# Reading a Lysine-Rich Surface: A Minibinder Against a DUF1541 Domain

The target was a DUF1541 domain-containing protein from the Terrabacteria group, and the sequence shown may be only one domain of it. The binder was a 91-residue minibinder.

Target sequence: MTAEKTEMHEHTGSKKVHGLKKAEQPKYKAGTKVKLTADHMKGMKDANATIVNAYDSKLYAVDYKSTSDKKMVKDHKWVTINEIEGNRKEYKKGDKVTLKADHMAGMKNSSATIVEIQKGPAYMVNYQPTNGGKQVTNHKWVAEDEIEKR

Starting binder sequence: NFYRKMTPAQRREEIRELYEQLEDLFEELAQADPRLARDARRVIRYLRRGQARAAYRLYRRIARYIKRNHSDLASDIENVFEMLEEALAAQ

Both the structures and the outcomes here were computed, not measured, so every statement about binding is a model's prediction. Whether any of these designs binds in reality is unknown.

The starting design laid two helices against target loops rich in lysine. Binder helix 1 brought a row of acidic residues: Glu14 and Glu17 formed salt bridges with target Lys22, and Asp24 formed one with target Lys16. Among them, binder Gln21 and Leu25 rested against target His18. Binder helix 4 reached target Lys100 through Asp72 and Asp76, while its Met83 covered target Gly19, Leu20 and Lys21, and its Glu86 paired with Lys21. In the loop before helix 1, binder Phe2 and Lys5 met target Glu24.

## Helix 1, facing His18 and Lys22

The first candidate carried two mutations, serine in place of Gln21 and glutamine in place of Asp24. Gln21 had touched target His18 and hydrogen-bonded to the backbone of Gly19. Asp24 had held Lys16 in a salt bridge and His18 in a hydrogen bond. The candidate underperformed the starting design in silico by a wide margin, so the start remained the running best. The model gave no dependable placement, so no new contacts could be read. One likely factor was the lost negative charge opposite Lys16, though the two mutations were not separated.

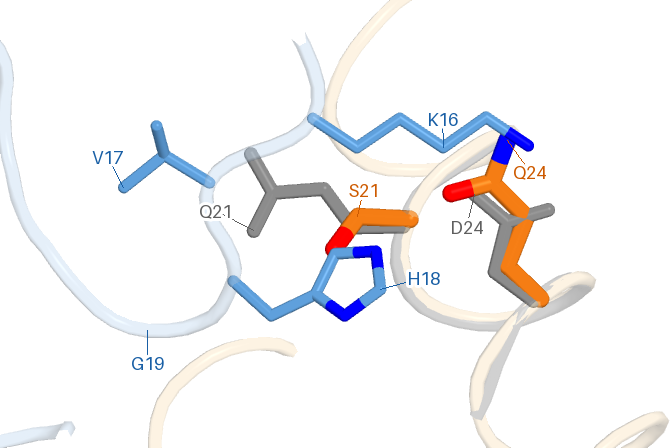
Serine in place of Gln21 and glutamine in place of Asp24, laid onto the earlier design's pose, near target Lys16, Val17, His18 and Gly19; the old side chains are gray, the new ones orange and the target's residues blue. Only one of the repeated predictions is pictured each time, with dashes for its possible hydrogen bonds; the text goes by what most predictions agree on, which may be fewer bonds.

The next candidate put threonine in place of Glu17, whose salt bridge had gone to target Lys22. It came out far behind in the prediction, and the running best did not change. Again the predicted placement was too uncertain to interpret. Threonine is uncharged and could not replace the salt bridge, which probably contributed.

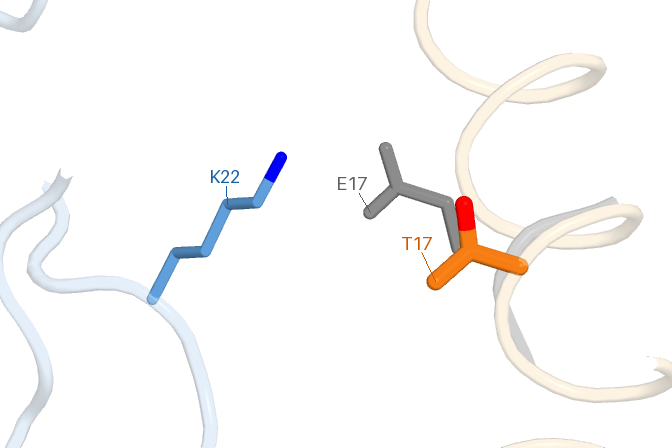
Threonine in place of Glu17, near target Lys22.

## Helix 4, around Lys100

Attention then moved to binder helix 4, with phenylalanine in place of Asp72. The aspartate had rested against target Lys100, and its backbone had hydrogen-bonded to that lysine. This candidate outperformed the start in silico by a plain margin and became the running best. Phe72 kept the backbone hydrogen bond and spread over target Glu85, Thr98, Lys100, Lys108 and Asn109. The larger aromatic side chain probably helped by covering more surface, even though binder Asp24 lost its contacts with His18.

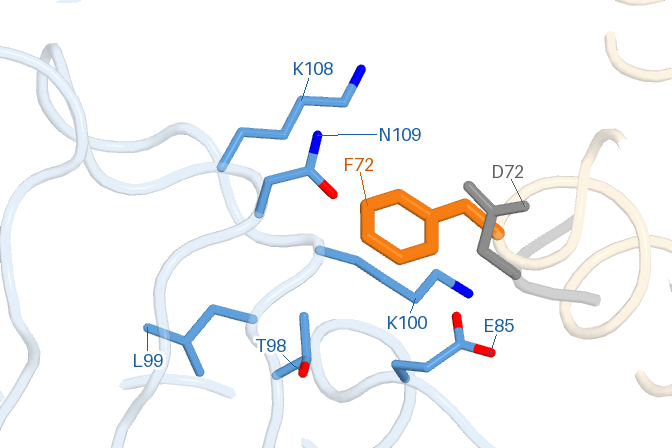
Phenylalanine in place of Asp72, near target Glu85, Thr98, Leu99, Lys100, Lys108 and Asn109.

One turn along, a candidate placed leucine in place of Asp76, which had formed a salt bridge with target Lys100. It came out behind in the prediction, and the Phe72 design stayed the running best. The whole pose shifted: Leu76 lay against target Gly19, and binder Glu28 took up a salt bridge with Lys100. Binder Phe2 and Tyr3 both let go of Lys21. With so much moving at once, the contacts did not single out a cause.

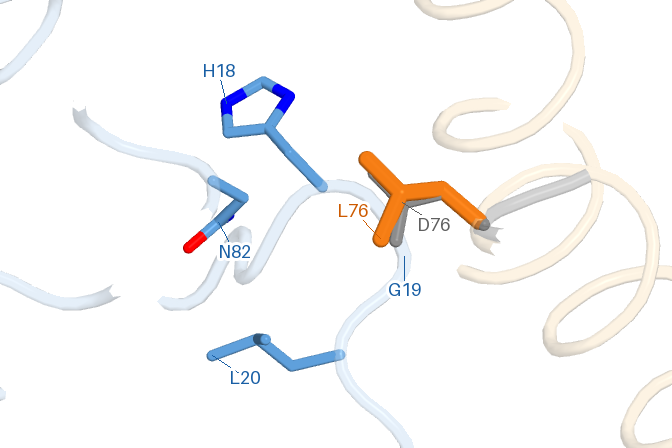
Leucine in place of Asp76, with the old binder laid onto the new pose, near target His18, Gly19, Leu20 and Asn82.

The following candidate combined proline in place of Ser71 with aspartate in place of Phe72. Ser71 had only grazed target Glu85, while Phe72 had made the broad contact just described. The pair underperformed by a wide margin, leaving the running best in place. Pro71 made no lasting contact, and Asp72 kept only Glu85 and Lys100, sitting close to the like-charged Glu85. That repulsion and the lost ring were plausible causes, but the proline's share was unknown.

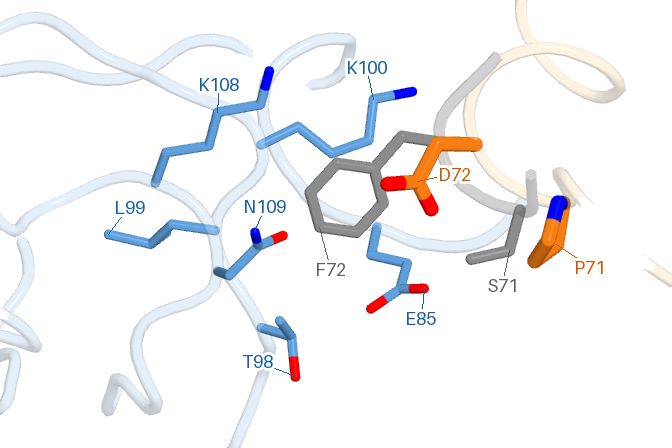
Aspartate in place of Phe72 and proline in place of Ser71, near target Glu85, Thr98, Leu99, Lys100, Lys108 and Asn109.

Farther down the same helix, leucine replaced Val80 and methionine replaced Glu82. Val80 had lightly brushed target Gly19, and Glu82 had formed a salt bridge with target Lys89. This candidate fell far behind in the prediction and was not carried forward. No trustworthy arrangement emerged from the model. Methionine has no charge to offer Lys89, which may have mattered, but the effect could not be divided between the two mutations.

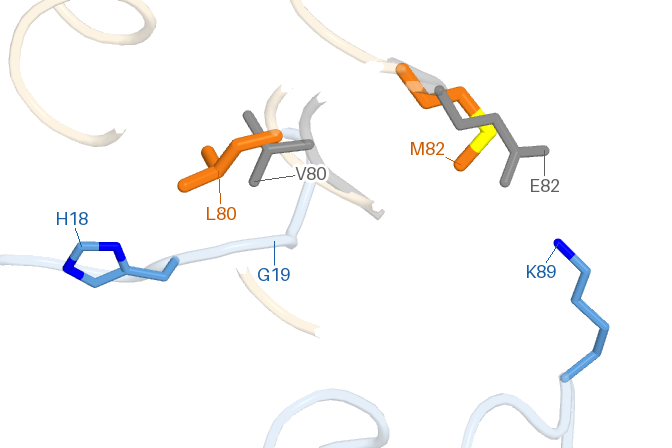
Leucine in place of Val80 and methionine in place of Glu82, near target His18, Gly19 and Lys89.

Leucine in place of Asp76 then returned, this time with glutamate in place of Gln31. Asp76 still paired with target Lys100 in the running best, whereas Gln31, on helix 1, had no steady target contact. The candidate outperformed the running best in silico by a wide margin and replaced it. Leu76 now lay against target Asn82, binder Gln21 gained a hydrogen bond to the backbone of Val17, and binder Asp24 regained one to His18. Glu31 still touched nothing steadily. Since the same leucine alone had come out behind, the gain belonged to the pair, and the contacts did not explain what Glu31 added.

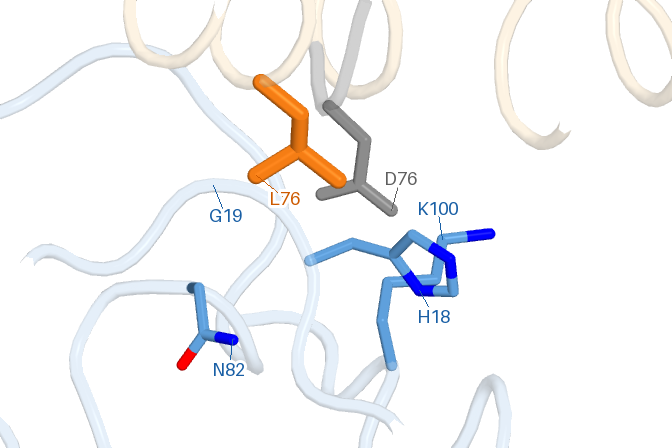
Leucine in place of Asp76, near target His18, Gly19, Asn82 and Lys100.

## The acidic row on helix 1

Back on helix 1, a candidate carried arginine in place of Glu14 and aspartate in place of Glu17. Both glutamates had formed salt bridges with target Lys22, and Glu14 had also rested against it. The candidate came out far behind, and the running best held. Its placement could not be trusted in detail. Arginine would have set positive charge against a lysine, a likely problem, though the shorter Asp17 may also have played a part.

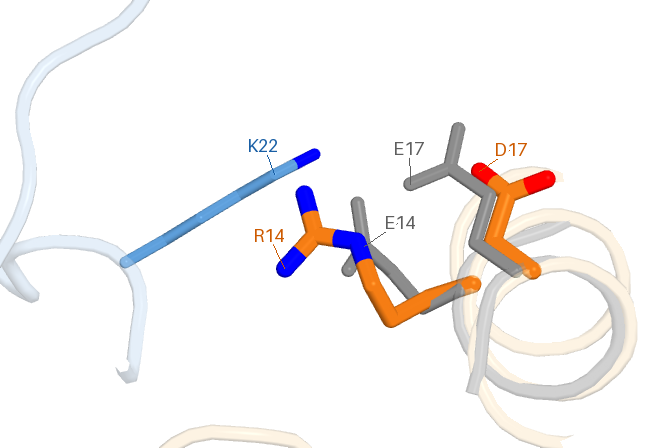
Arginine in place of Glu14 and aspartate in place of Glu17, laid onto the earlier design's pose, near target Lys22.

A subtler candidate had glutamate in place of Asp24, which had bridged to target Lys16 and both touched and hydrogen-bonded to His18. It underperformed by a wide margin and was set aside. Glu24 kept the salt bridge with Lys16 but lost His18, and the pose shifted, costing binder Glu17 its bridge to Lys22. Charge was preserved, so the extra length was the likelier trouble.

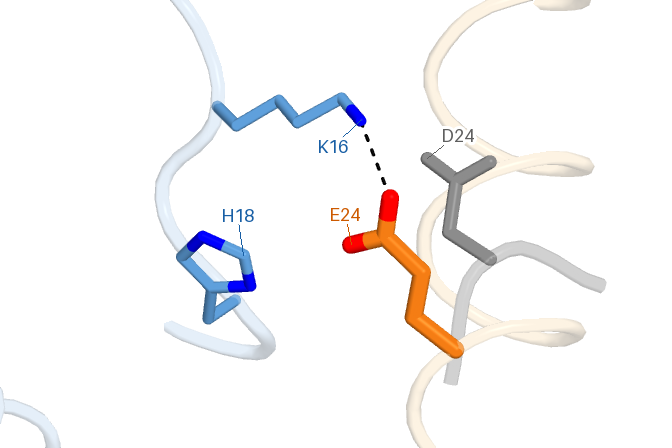
Glutamate in place of Asp24, near target Lys16 and His18.

## Between the helices, at His18 and Gly19

Two hydrophobic positions changed together in the next candidate: valine in place of Leu25 and methionine in place of Leu76. Leu25 had rested against target His18, and Leu76 against Asn82. The prediction put this candidate far behind the running best, which was kept. Val25 lost steady contact, Met76 turned to His18, and binder Asn79 lost its contacts with Gly19. Valine's smaller side chain may have left His18 uncovered, but Met76 could have contributed too.

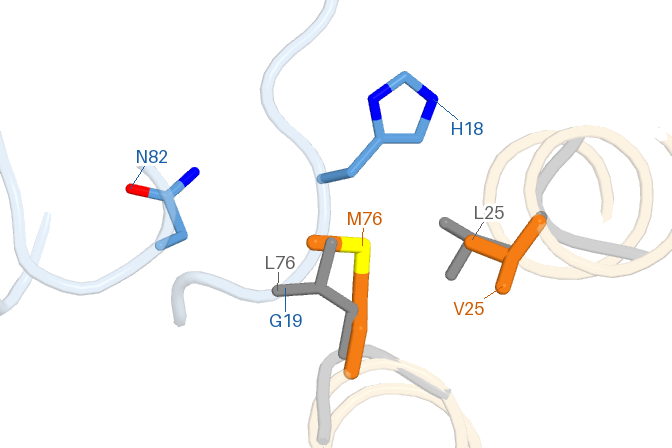
Methionine in place of Leu76 and valine in place of Leu25, near target His18, Gly19 and Asn82.

Lysine in place of Glu20 and methionine in place of Leu25 came next. Glu20 had formed a salt bridge with target Lys16, and Leu25 had covered His18. The candidate underperformed by a wide margin, so nothing was carried forward. Lys20 made no steady contact, and Met25 only skimmed His18. Placing lysine opposite Lys16 swapped attraction for repulsion, a probable part of the loss.

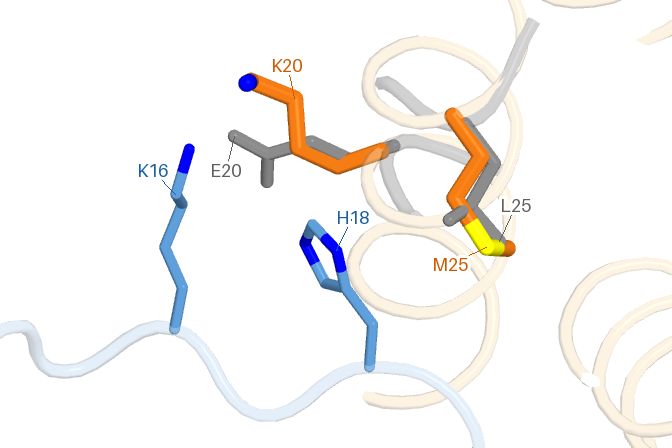
Methionine in place of Leu25 and lysine in place of Glu20, near target Lys16 and His18.

Another pair set serine in place of Gln21 and phenylalanine in place of Asn79. Gln21 had touched His18 and hydrogen-bonded to the backbones of target Val17 and Gly19, and Asn79 had hydrogen-bonded to the backbone of Gly19. This candidate also came out far behind, and the running best stood. Phe79 did spread over Gly19, Leu20 and Lys21, but Ser21 hydrogen-bonded only to His18. Serine's short side chain probably gave up the backbone bonds, although Phe79 was not tested alone.

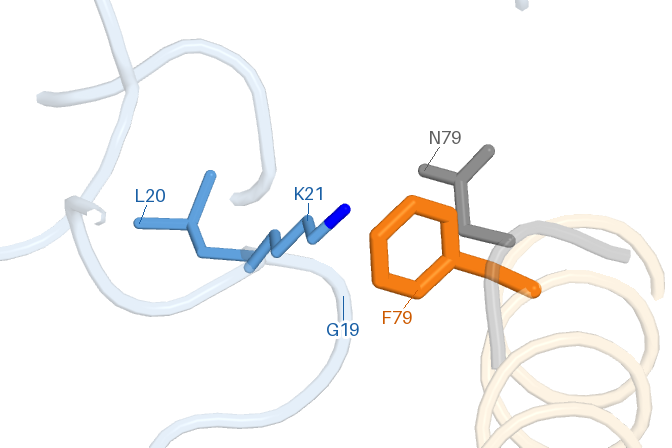
Phenylalanine in place of Asn79, near target Gly19, Leu20 and Lys21.

## Glu20 and Glu14, facing the lysines

Position 20 was revisited with tryptophan in place of Glu20, which still bridged to target Lys16. The candidate underperformed the running best by a plain margin and was dropped. Trp20 found no steady target contact. The uncharged ring could not replace the salt bridge, the likeliest reason.

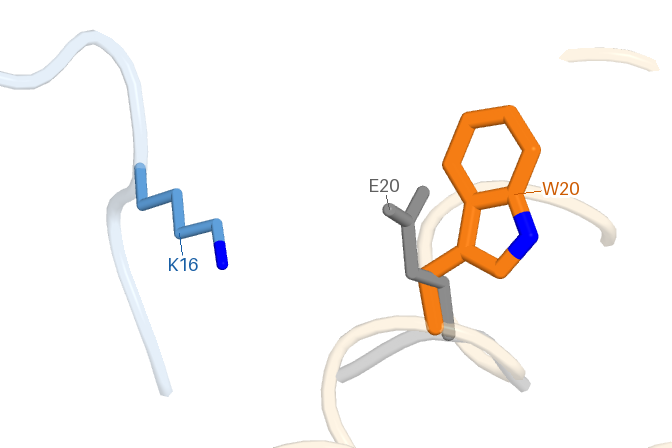
Tryptophan in place of Glu20, near target Lys16.

Glutamine in place of Glu14 tested the partner of target Lys22, which Glu14 had both touched and held in a salt bridge. It came out far behind in the prediction, and the running best remained. Gln14 hydrogen-bonded to the backbone of Lys22, while binder Asn79 lost Gly19. The missing negative charge was the likely cost.

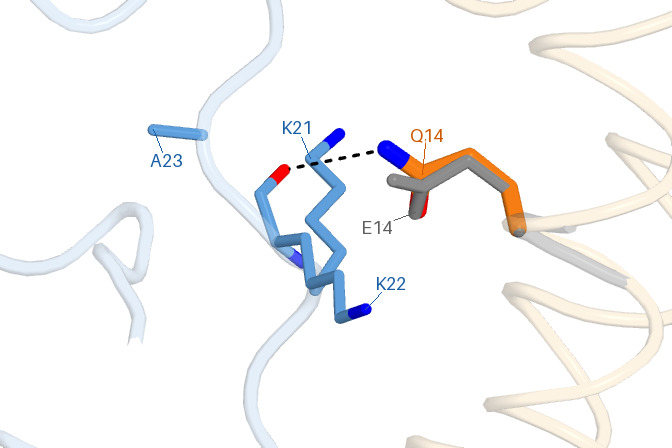
Glutamine in place of Glu14, with the old binder laid onto the new pose, near target Lys21, Lys22 and Ala23.

## The N-terminal loop

The next candidate joined leucine in place of Phe2 with methionine in place of Leu25. Phe2 had lain across target Lys21, Lys22 and Glu24, and Leu25 had covered His18. It underperformed by a wide margin and was not adopted. Leu2 reached only Lys22, while Met25 still rested against His18. The loss of the aromatic ring's coverage was a reasonable suspect, though the mutations were not separated.

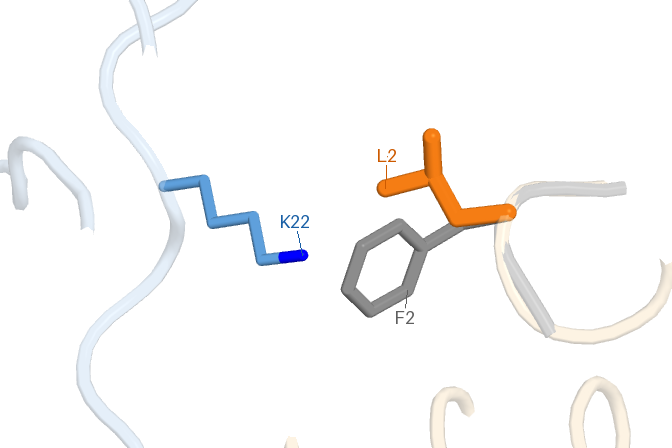
Leucine in place of Phe2, with the old binder laid onto the new pose, near target Lys22.

## The design that remained

The overall best was therefore the running best that combined Phe72, Glu31 and Leu76. It was predicted to outperform the starting design by a wide margin.

Final binder sequence: NFYRKMTPAQRREEIRELYEQLEDLFEELAEADPRLARDARRVIRYLRRGQARAAYRLYRRIARYIKRNHSFLASLIENVFEMLEEALAAQ

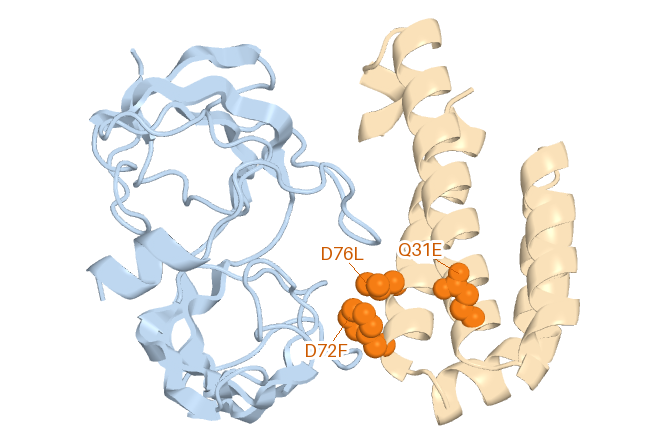
The whole final complex, with the target in pale blue, the binder in pale orange and the side chains that differ from the start as orange spheres.

## What this target wants from a binder

The predictions favored negative charge on helix 1 against the target's lysines: glutamate at binder positions 14 and 17 for Lys22, glutamate at 20 for Lys16, and aspartate at 24 for Lys16 and His18. Neutral replacements at 14, 17 and 20 each fell behind on their own, and so did the longer glutamate at 24. Positive charge at 14 or 20 was best avoided, though it was tried only alongside other mutations.

Between those acids, the predictions favored keeping Gln21 for the target backbone and Leu25 for His18, with less certainty because each changed only in pairs. The same caution applied to keeping Phe2, Asn79, Val80 and Glu82.

On helix 4, a broad aromatic at position 72 was favored over aspartate, near Glu85 and Lys100. Leucine at 76 was favored only together with Glu31; alone, it fell behind. The broader lesson was to match the lysines with acids of the right length, and not to assume that added hydrophobic contact would improve predicted binding.